Editing an antibody against the BRCT domain of a DNA ligase

The target is the BRCT domain of DNA ligase from Treponema denticola: EEGAVLKGLSFCFTGELNTMKRAQAEALVKEKGGTVKSSVVKGLSYLVTNTPDSGSSKNKKAQELGTAIITEEAFLNLIGKV

The starting binder is an antibody Fv, with a heavy chain (HC) and a light chain (LC): VH: QVQLVQSGAEVKKPGSSVKVSCKASGGSLRKYNISWVRQAPGQGLEWMGWIYLRLGITNYAQKFQGRVIITADESSNTAYMELNSLKSEDTAVYYCAKTSLQRKYGIGVLTITAMDIWGQGTMVTVSS VL: DIVLTQTPLSLPVSLGDQASISCRSSQSLLNSQGDNRLHWYLQKPGQSPKLLIYKASNRASGVPDRFSGSGSGTDFTLKISRVEAEDLGVYFCSQNLKVDDITFGAGTKLELK

The two are predicted to dock like this:
Amino acid sequence: EEGAVLKGLSFCFTGELNTMKRAQAEALVKEKGGTVKSSVVKGLSYLVTNTPDSGSSKNKKAQELGTAIITEEAFLNLIGKV
Amino acid sequence: QVQLVQSGAEVKKPGSSVKVSCKASGGSLRKYNISWVRQAPGQGLEWMGWIYLRLGITNYAQKFQGRVIITADESSNTAYMELNSLKSEDTAVYYCAKTSLQRKYGIGVLTITAMDIWGQGTMVTVSS
Amino acid sequence: DIVLTQTPLSLPVSLGDQASISCRSSQSLLNSQGDNRLHWYLQKPGQSPKLLIYKASNRASGVPDRFSGSGSGTDFTLKISRVEAEDLGVYFCSQNLKVDDITFGAGTKLELK
């Protein structure tokens, strides 16, 4: 049950992460019960980026669909690693 | 102030392994990255890998993939580096060093700094 | 791997001289977040390296203001405005652009003429 803290949540990553490789972050999502999406689609829970103000296509799609955009720090806090 | 204290010098034979410890004092290593860097006599610095202690996530230099294992024990506030299949070319001083995570202002983005606190070094000699 | 090329490898000086050390990277060290991931260390004989400058231009705590770093992308410079005896030793640049590819330059020995 502790390993399902992200159950029902879906994540898309864009850009570089500072504390780990993207593949490591994606594995962490799956380990904690969440799902990973390769693109920003309707129903996506979070787009994770360290450049939330960029004009990237994923950022623009997230703004268009109203997808929450969070940083790597916010992602780490969401996992409860304090 | 955090200080990093490493285990003592080692003399090893080719083909064996060495495990060097790096204990923090004066503060917790919980939120730091610990790197291992070596320096052969009279030579430059060579990064081997690091561990993010909070999550236990590791990254290794390509040269050392398959030979190095970096671990940590949060309860003892200690990081470890194990190097296997030792050769004479592995004779070096091995350093641990920490980096801090730093919040980039205005948007909550984490960024790493450079290696700001270094251990005293551990001499590992590999000879027959 | 990202290669860092330092010049010169040896820099003889007199005390009070200005010193300048170059570090050139095989690829840009400017990340998408606007940080140049290039750092400078000083290693005195028998000692561990000590951080001088991080992210190209920021002095680490306790580092005198006679040290300054500059540059962006692939070309970086460390300057010492007036060399003092405690500044002698080997200077290394280092990059940490990616989490699995941290490298150092070969070093520049700052020594008395």

Numbering is sequential along each chain, and residues without an HC or LC tag belong to the target. Every structure and binding effect described here is computed rather than measured.

The site centers on a target loop running from N18 to K21, along with loop residues N50 and T71 and helix residues Q24 and E73. At the start, HC CDR-H2 lies against T19, M20 and Q24, while CDR-H3 reaches N18, T19, N50, P52, T71 and E73. LC Q33 hydrogen-bonds to N18, LC V99 rests on T19, M20 and K21, and LC D100 forms a salt bridge with K21. Each variant is built on, and compared with, the best design so far: the incumbent.

1. What does LC L97R, in CDR-L3, do? It comes out ahead in the prediction. The leucine has no steady contact with the target, whereas the arginine forms a salt bridge with E16. HC W50 loses its packing on T19 and HC I107 on P52, but pairing a long, positive side chain with an acidic one apparently outweighs that. This variant becomes the incumbent.

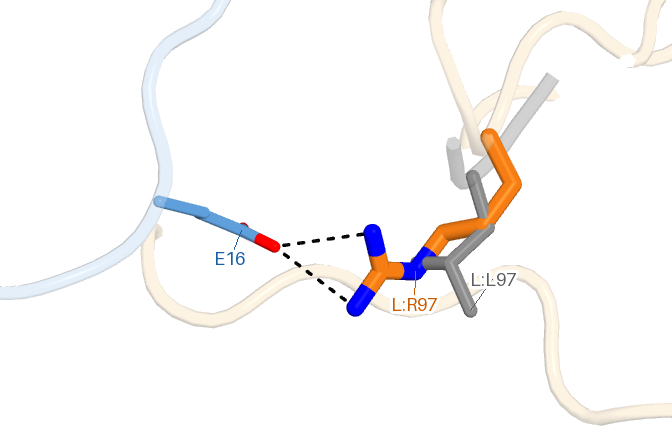
LC L97R beside E16, with the old side chain in gray, the new one in orange and target residues in blue. Throughout, dashed lines are the polar contacts of just the one model drawn; only those that persist from model to model count as bonds in the text.

2. How do HC L101S, HC V109Q and LC V99L fare together? The variant is predicted to bind worse and is dropped. In the incumbent, HC L101 grazes T19, HC V109 rests on N50, and LC V99 sits against T19, M20 and K21. The variant cannot be placed confidently, so its contacts are unknown. Added polarity in CDR-H3 or added bulk in CDR-L3 could be responsible.

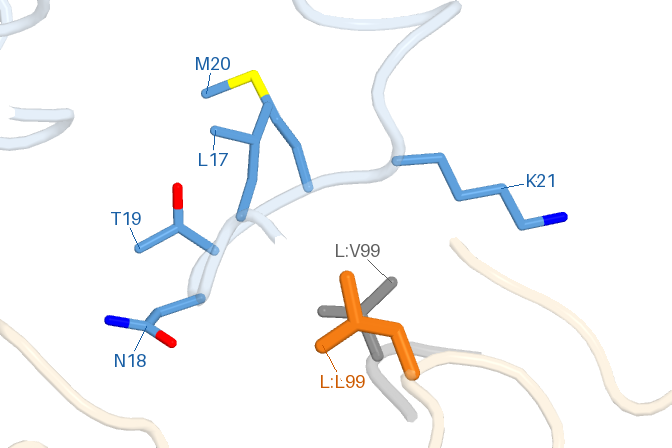
LC V99L with target residues L17 through K21.

3. What happens with HC I57K, in CDR-H2? It comes out far behind in the prediction and is discarded. The isoleucine lies across M20, Q24 and L28, a largely nonpolar patch. No reliable pose emerges with lysine, but a plausible explanation is that its charge is costly to bury there.

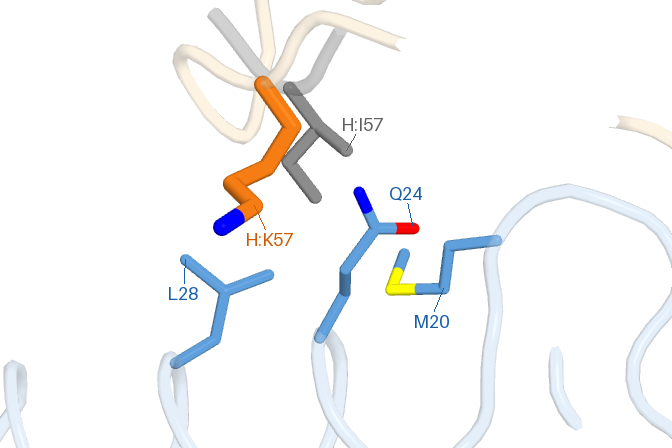
HC I57K near M20, Q24 and L28, with the variant laid onto the earlier design's pose.

4. And HC I57W, combined with HC G108S and HC V109I? The predicted effect is strongly negative, so the incumbent stays. Again the pose is uncertain. Tryptophan may be too large for the M20 patch, or serine may disturb the turn where the HC G108 backbone hydrogen-bonds to T71. The edit at HC V109, which packs on N50, cannot be separated from the others.

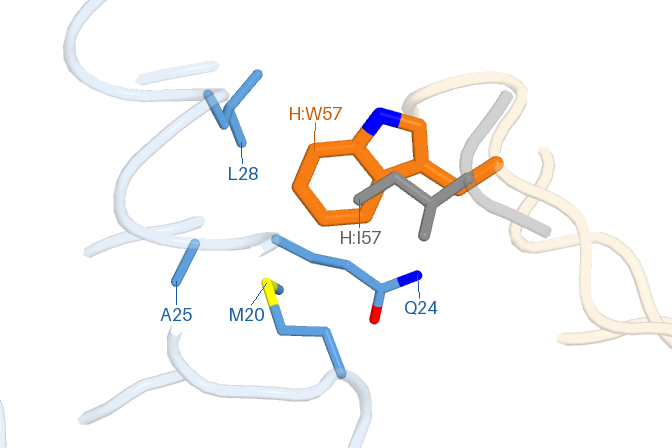
HC I57W among M20, Q24, A25 and L28.

5. What comes of HC Y52F, HC I57L and LC S32M? The prediction is about level, and none is kept. HC 52 moves from L76 to T19 as it loses its hydroxyl, and HC L57 holds M20 but not Q24 or L28. LC S32 only brushes E16 and T51, while the methionine packs on G15 and T51. These gains and losses may cancel out.

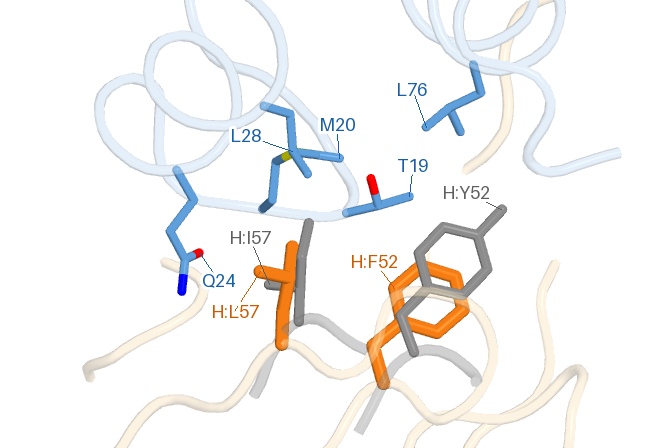
HC I57L and HC Y52F with T19, M20, Q24, L28 and L76.

6. Does HC L101T, in CDR-H3, change anything? Predicted binding is essentially unchanged, and the leucine stays. It only skims T19, and the smaller threonine makes no steady contact, which suggests that this touch contributes little.

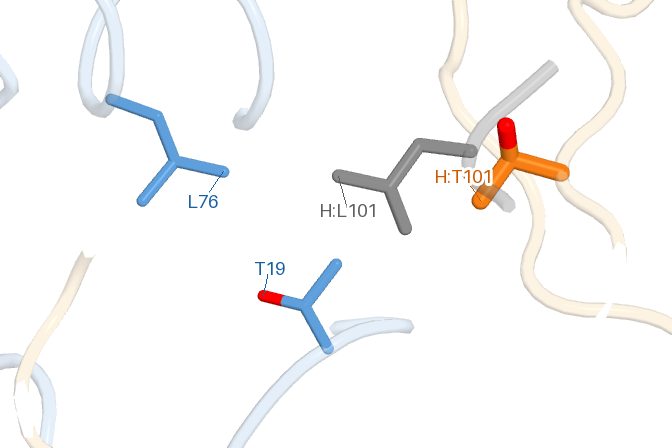
HC L101T near T19 and L76.

7. What about HC I57L alone? It roughly ties with the incumbent in the prediction and is not adopted. Leucine covers M20, Q24 and L28 just as isoleucine does. The patch seems to accept either branching pattern in a hydrophobic side chain of this size.

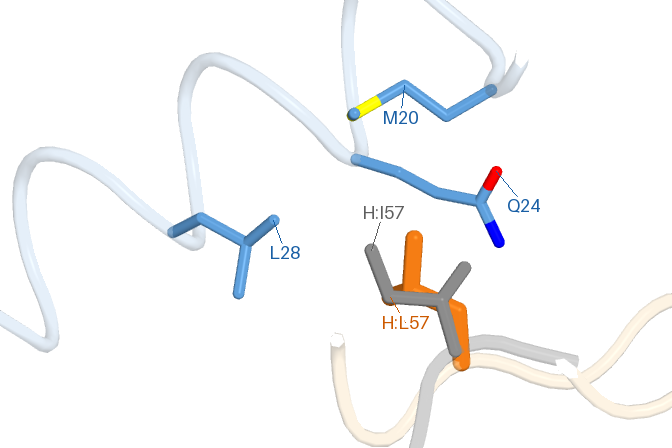
HC I57L with M20, Q24 and L28.

8. How does LC S32T, in CDR-L1, compare? The predicted effect is neutral, so serine remains. Both residues sit at the fringe of E16 and T51. Threonine keeps the hydroxyl, and its extra methyl group appears to find nothing to do.

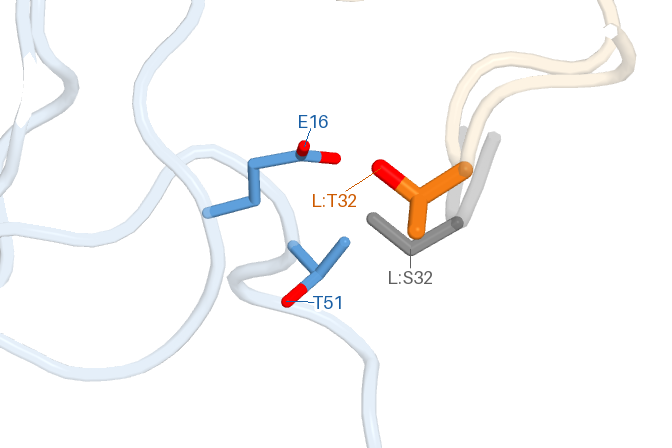
LC S32T near E16 and T51.

9. What if LC S32T comes with HC L110E and LC R97K? This variant falls behind in the prediction, and the incumbent holds. With no dependable pose, only the old contacts offer clues. HC L110 packs on E73 and bonds to N18 through its backbone, so glutamate could bring like charges together. Lysine at LC 97 stays positive but may not reproduce the salt bridge to E16. LC S32T is neutral alone, which points toward those other edits without deciding between them.

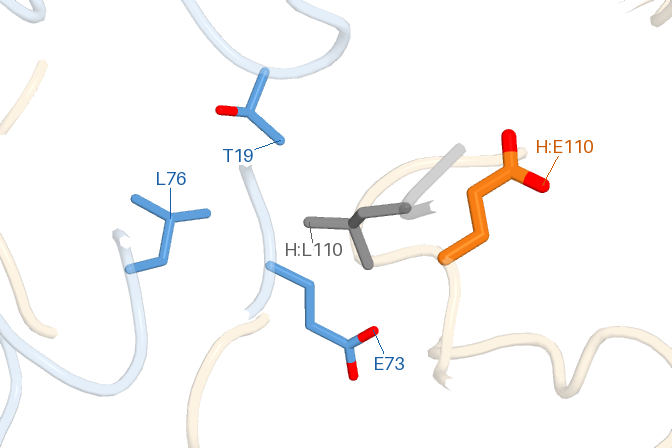
HC L110E with T19, E73 and L76.

10. Where do HC L29I, HC Y105R and HC I107R lead? The variant is predicted to bind better, and all three carry forward. None of these positions, one in CDR-H1 and two in CDR-H3, steadily touches the target before or after, so contacts do not explain the gain. Loop shape or a longer-range attraction to acidic target residues might contribute.

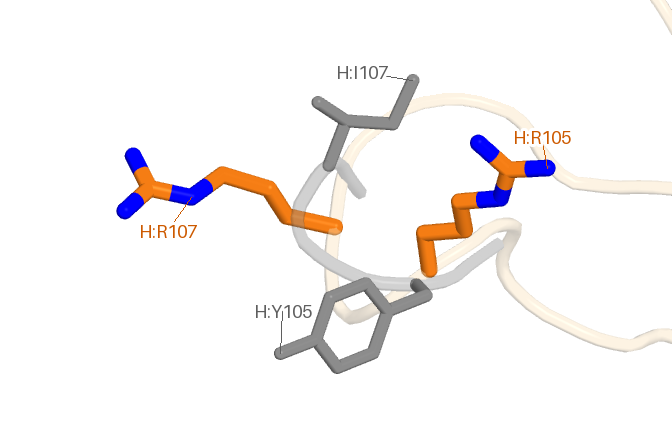
HC I107R and HC Y105R, with the old binder laid onto the new pose and no target residue close enough to draw.

11. What is the effect of HC L55N, LC N31L and LC R97H? The predicted effect is negative, and the set is dropped. HC 55 trades packing on L76 for hydrogen bonds to T19, and LC 31 goes from brushing E16 and N18 to packing on E16. HC Y52 gains T19, and HC R54 reaches E73 and V82. However, the shorter, mostly uncharged histidine loses the E16 salt bridge, HC T58 loses its backbone bond to Q24, and HC L101 leaves T19. The new contacts seem not to repay these losses.

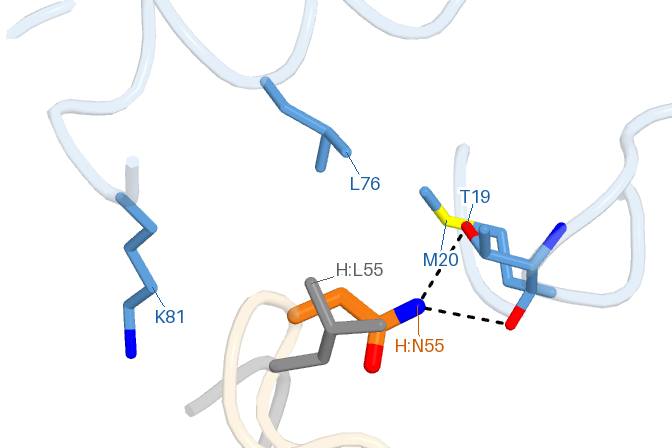
HC L55N with T19, M20, L76 and K81.

12. How about HC R54V, HC V109I and HC T113G? Together they come out ahead in the prediction and form the new incumbent. HC R54 has no steady contact, but the valine packs on K81 and makes a backbone hydrogen bond to it, and HC L55 also settles against K81. Removing a positive charge may ease the approach to this lysine, though no edit is isolated. HC 109 shifts from N50 to a light touch on N18 and E73, and HC 113 makes no steady contact either way.

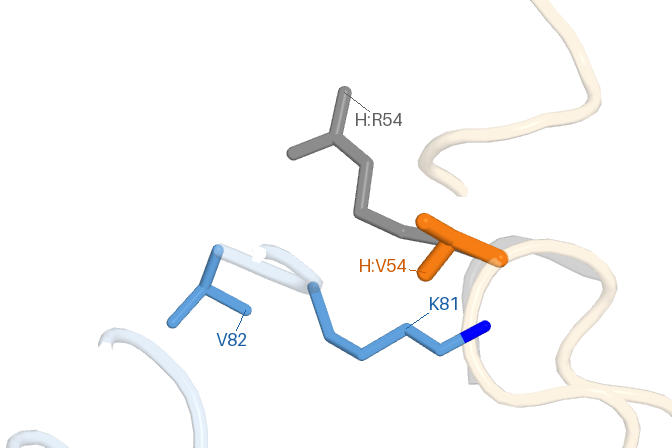
HC R54V beside K81 and V82.

13. What does HC I57S do? It is predicted to bind worse, so isoleucine stays. The packing on M20 and Q24 disappears, probably because serine is too short and polar to cover that surface. HC L55 picks up L76, while HC R103 loses its packing on E73.

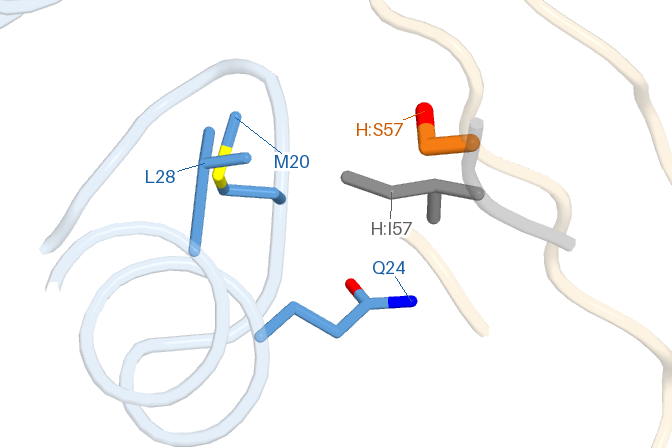
HC I57S with M20, Q24 and L28.

14. What follows from HC N33L, HC K104G and HC T111L? The predicted effect is positive, and all three are kept. HC 33 and HC 104 have no steady contact before or after, and HC L111 packs on N18 as the threonine does. The contact changes lie elsewhere: HC G108 gains a backbone-to-backbone hydrogen bond with E73, and HC I109 and LC Q33 pack on N50, while packing fades between HC R103 and E73 and between LC D100 and K21. CDR-H3 may be seating better, but the credit belongs to the set.

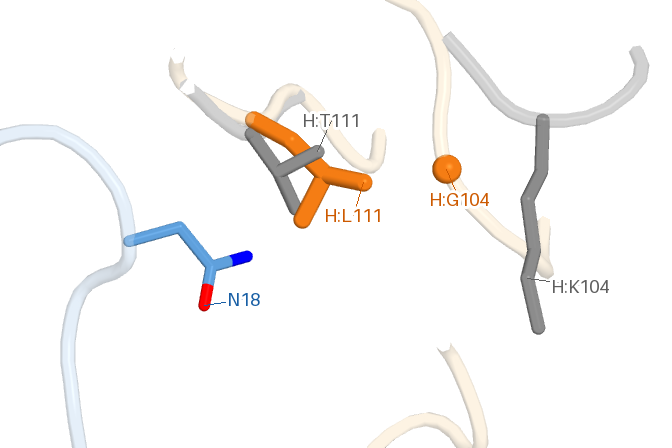
HC T111L and HC K104G, shown with N18.

15. How does LC V99A fare? It comes out behind in the prediction, and valine is retained. Valine spans T19 and M20, whereas alanine reaches only M20. LC D100 regains packing on K21, but HC I57 comes off Q24, HC N59 loses its hydrogen bond to K21, and LC S32 loses its backbone bond to E16. The valine may therefore help position the surrounding loops.

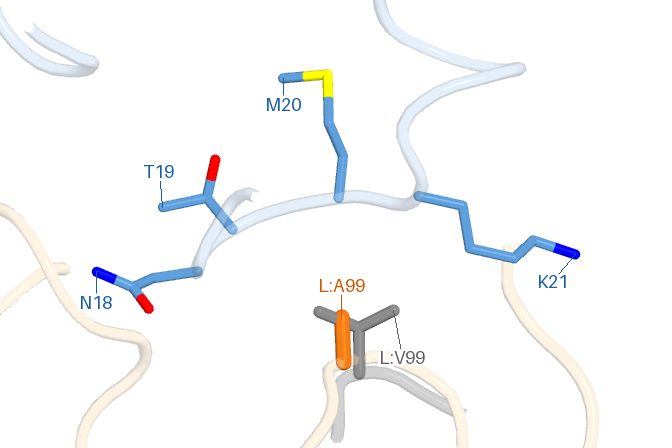
LC V99A with N18, T19, M20 and K21.

The best design overall is variant 14, which is predicted to bind far better than the start. It carries LC L97R and the HC edits L29I, N33L, R54V, K104G, Y105R, I107R, V109I, T111L and T113G.

Its sequence is: VH: QVQLVQSGAEVKKPGSSVKVSCKASGGSIRKYLISWVRQAPGQGLEWMGWIYLVLGITNYAQKFQGRVIITADESSNTAYMELNSLKSEDTAVYYCAKTSLQRGRGRGILLIGAMDIWGQGTMVTVSS VL: DIVLTQTPLSLPVSLGDQASISCRSSQSLLNSQGDNRLHWYLQKPGQSPKLLIYKASNRASGVPDRFSGSGSGTDFTLKISRVEAEDLGVYFCSQNRKVDDITFGAGTKLELK

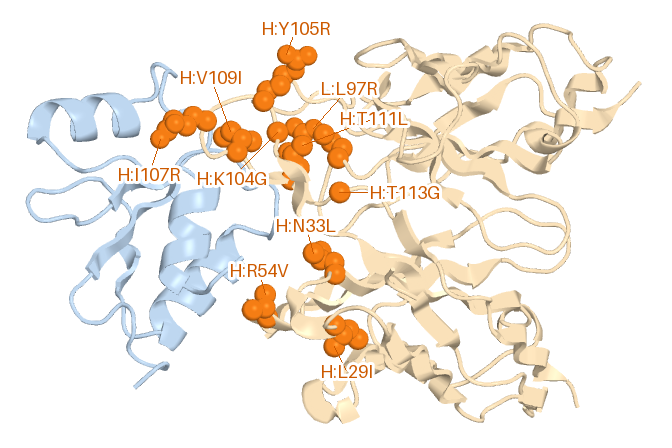
The final complex, with the target in pale blue, the binder in pale orange and side chains that differ from the start as orange spheres.

So what does this target want? The predictions favor mid-sized hydrophobic side chains around T19, M20 and Q24: isoleucine or leucine at HC 57, and valine at LC 99. Complementary charges surround them, with LC R97 facing E16, HC R103 facing E73 and LC D100 facing K21. Of these, only LC R97 is tested by an edit of its own.

The final model also keeps HC L55 on L76 and a hydrophobic run from HC I109 to HC I112 against N50, E73, N18 and T19. Polar side chains supply hydrogen bonds from HC N59 to K21 and Q24, LC S32 to E16 and LC Q33 to N18. Backbone bonds at HC T58, HC G108 and HC L110 suggest that loop shape matters too.

The predictions most clearly disfavor lysine or serine at HC 57 and alanine at LC 99. Tryptophan at HC 57, serine at HC 108, glutamate at HC 110, leucine at LC 99, and lysine or histidine at LC 97 are also suspect, though each is seen only alongside other edits.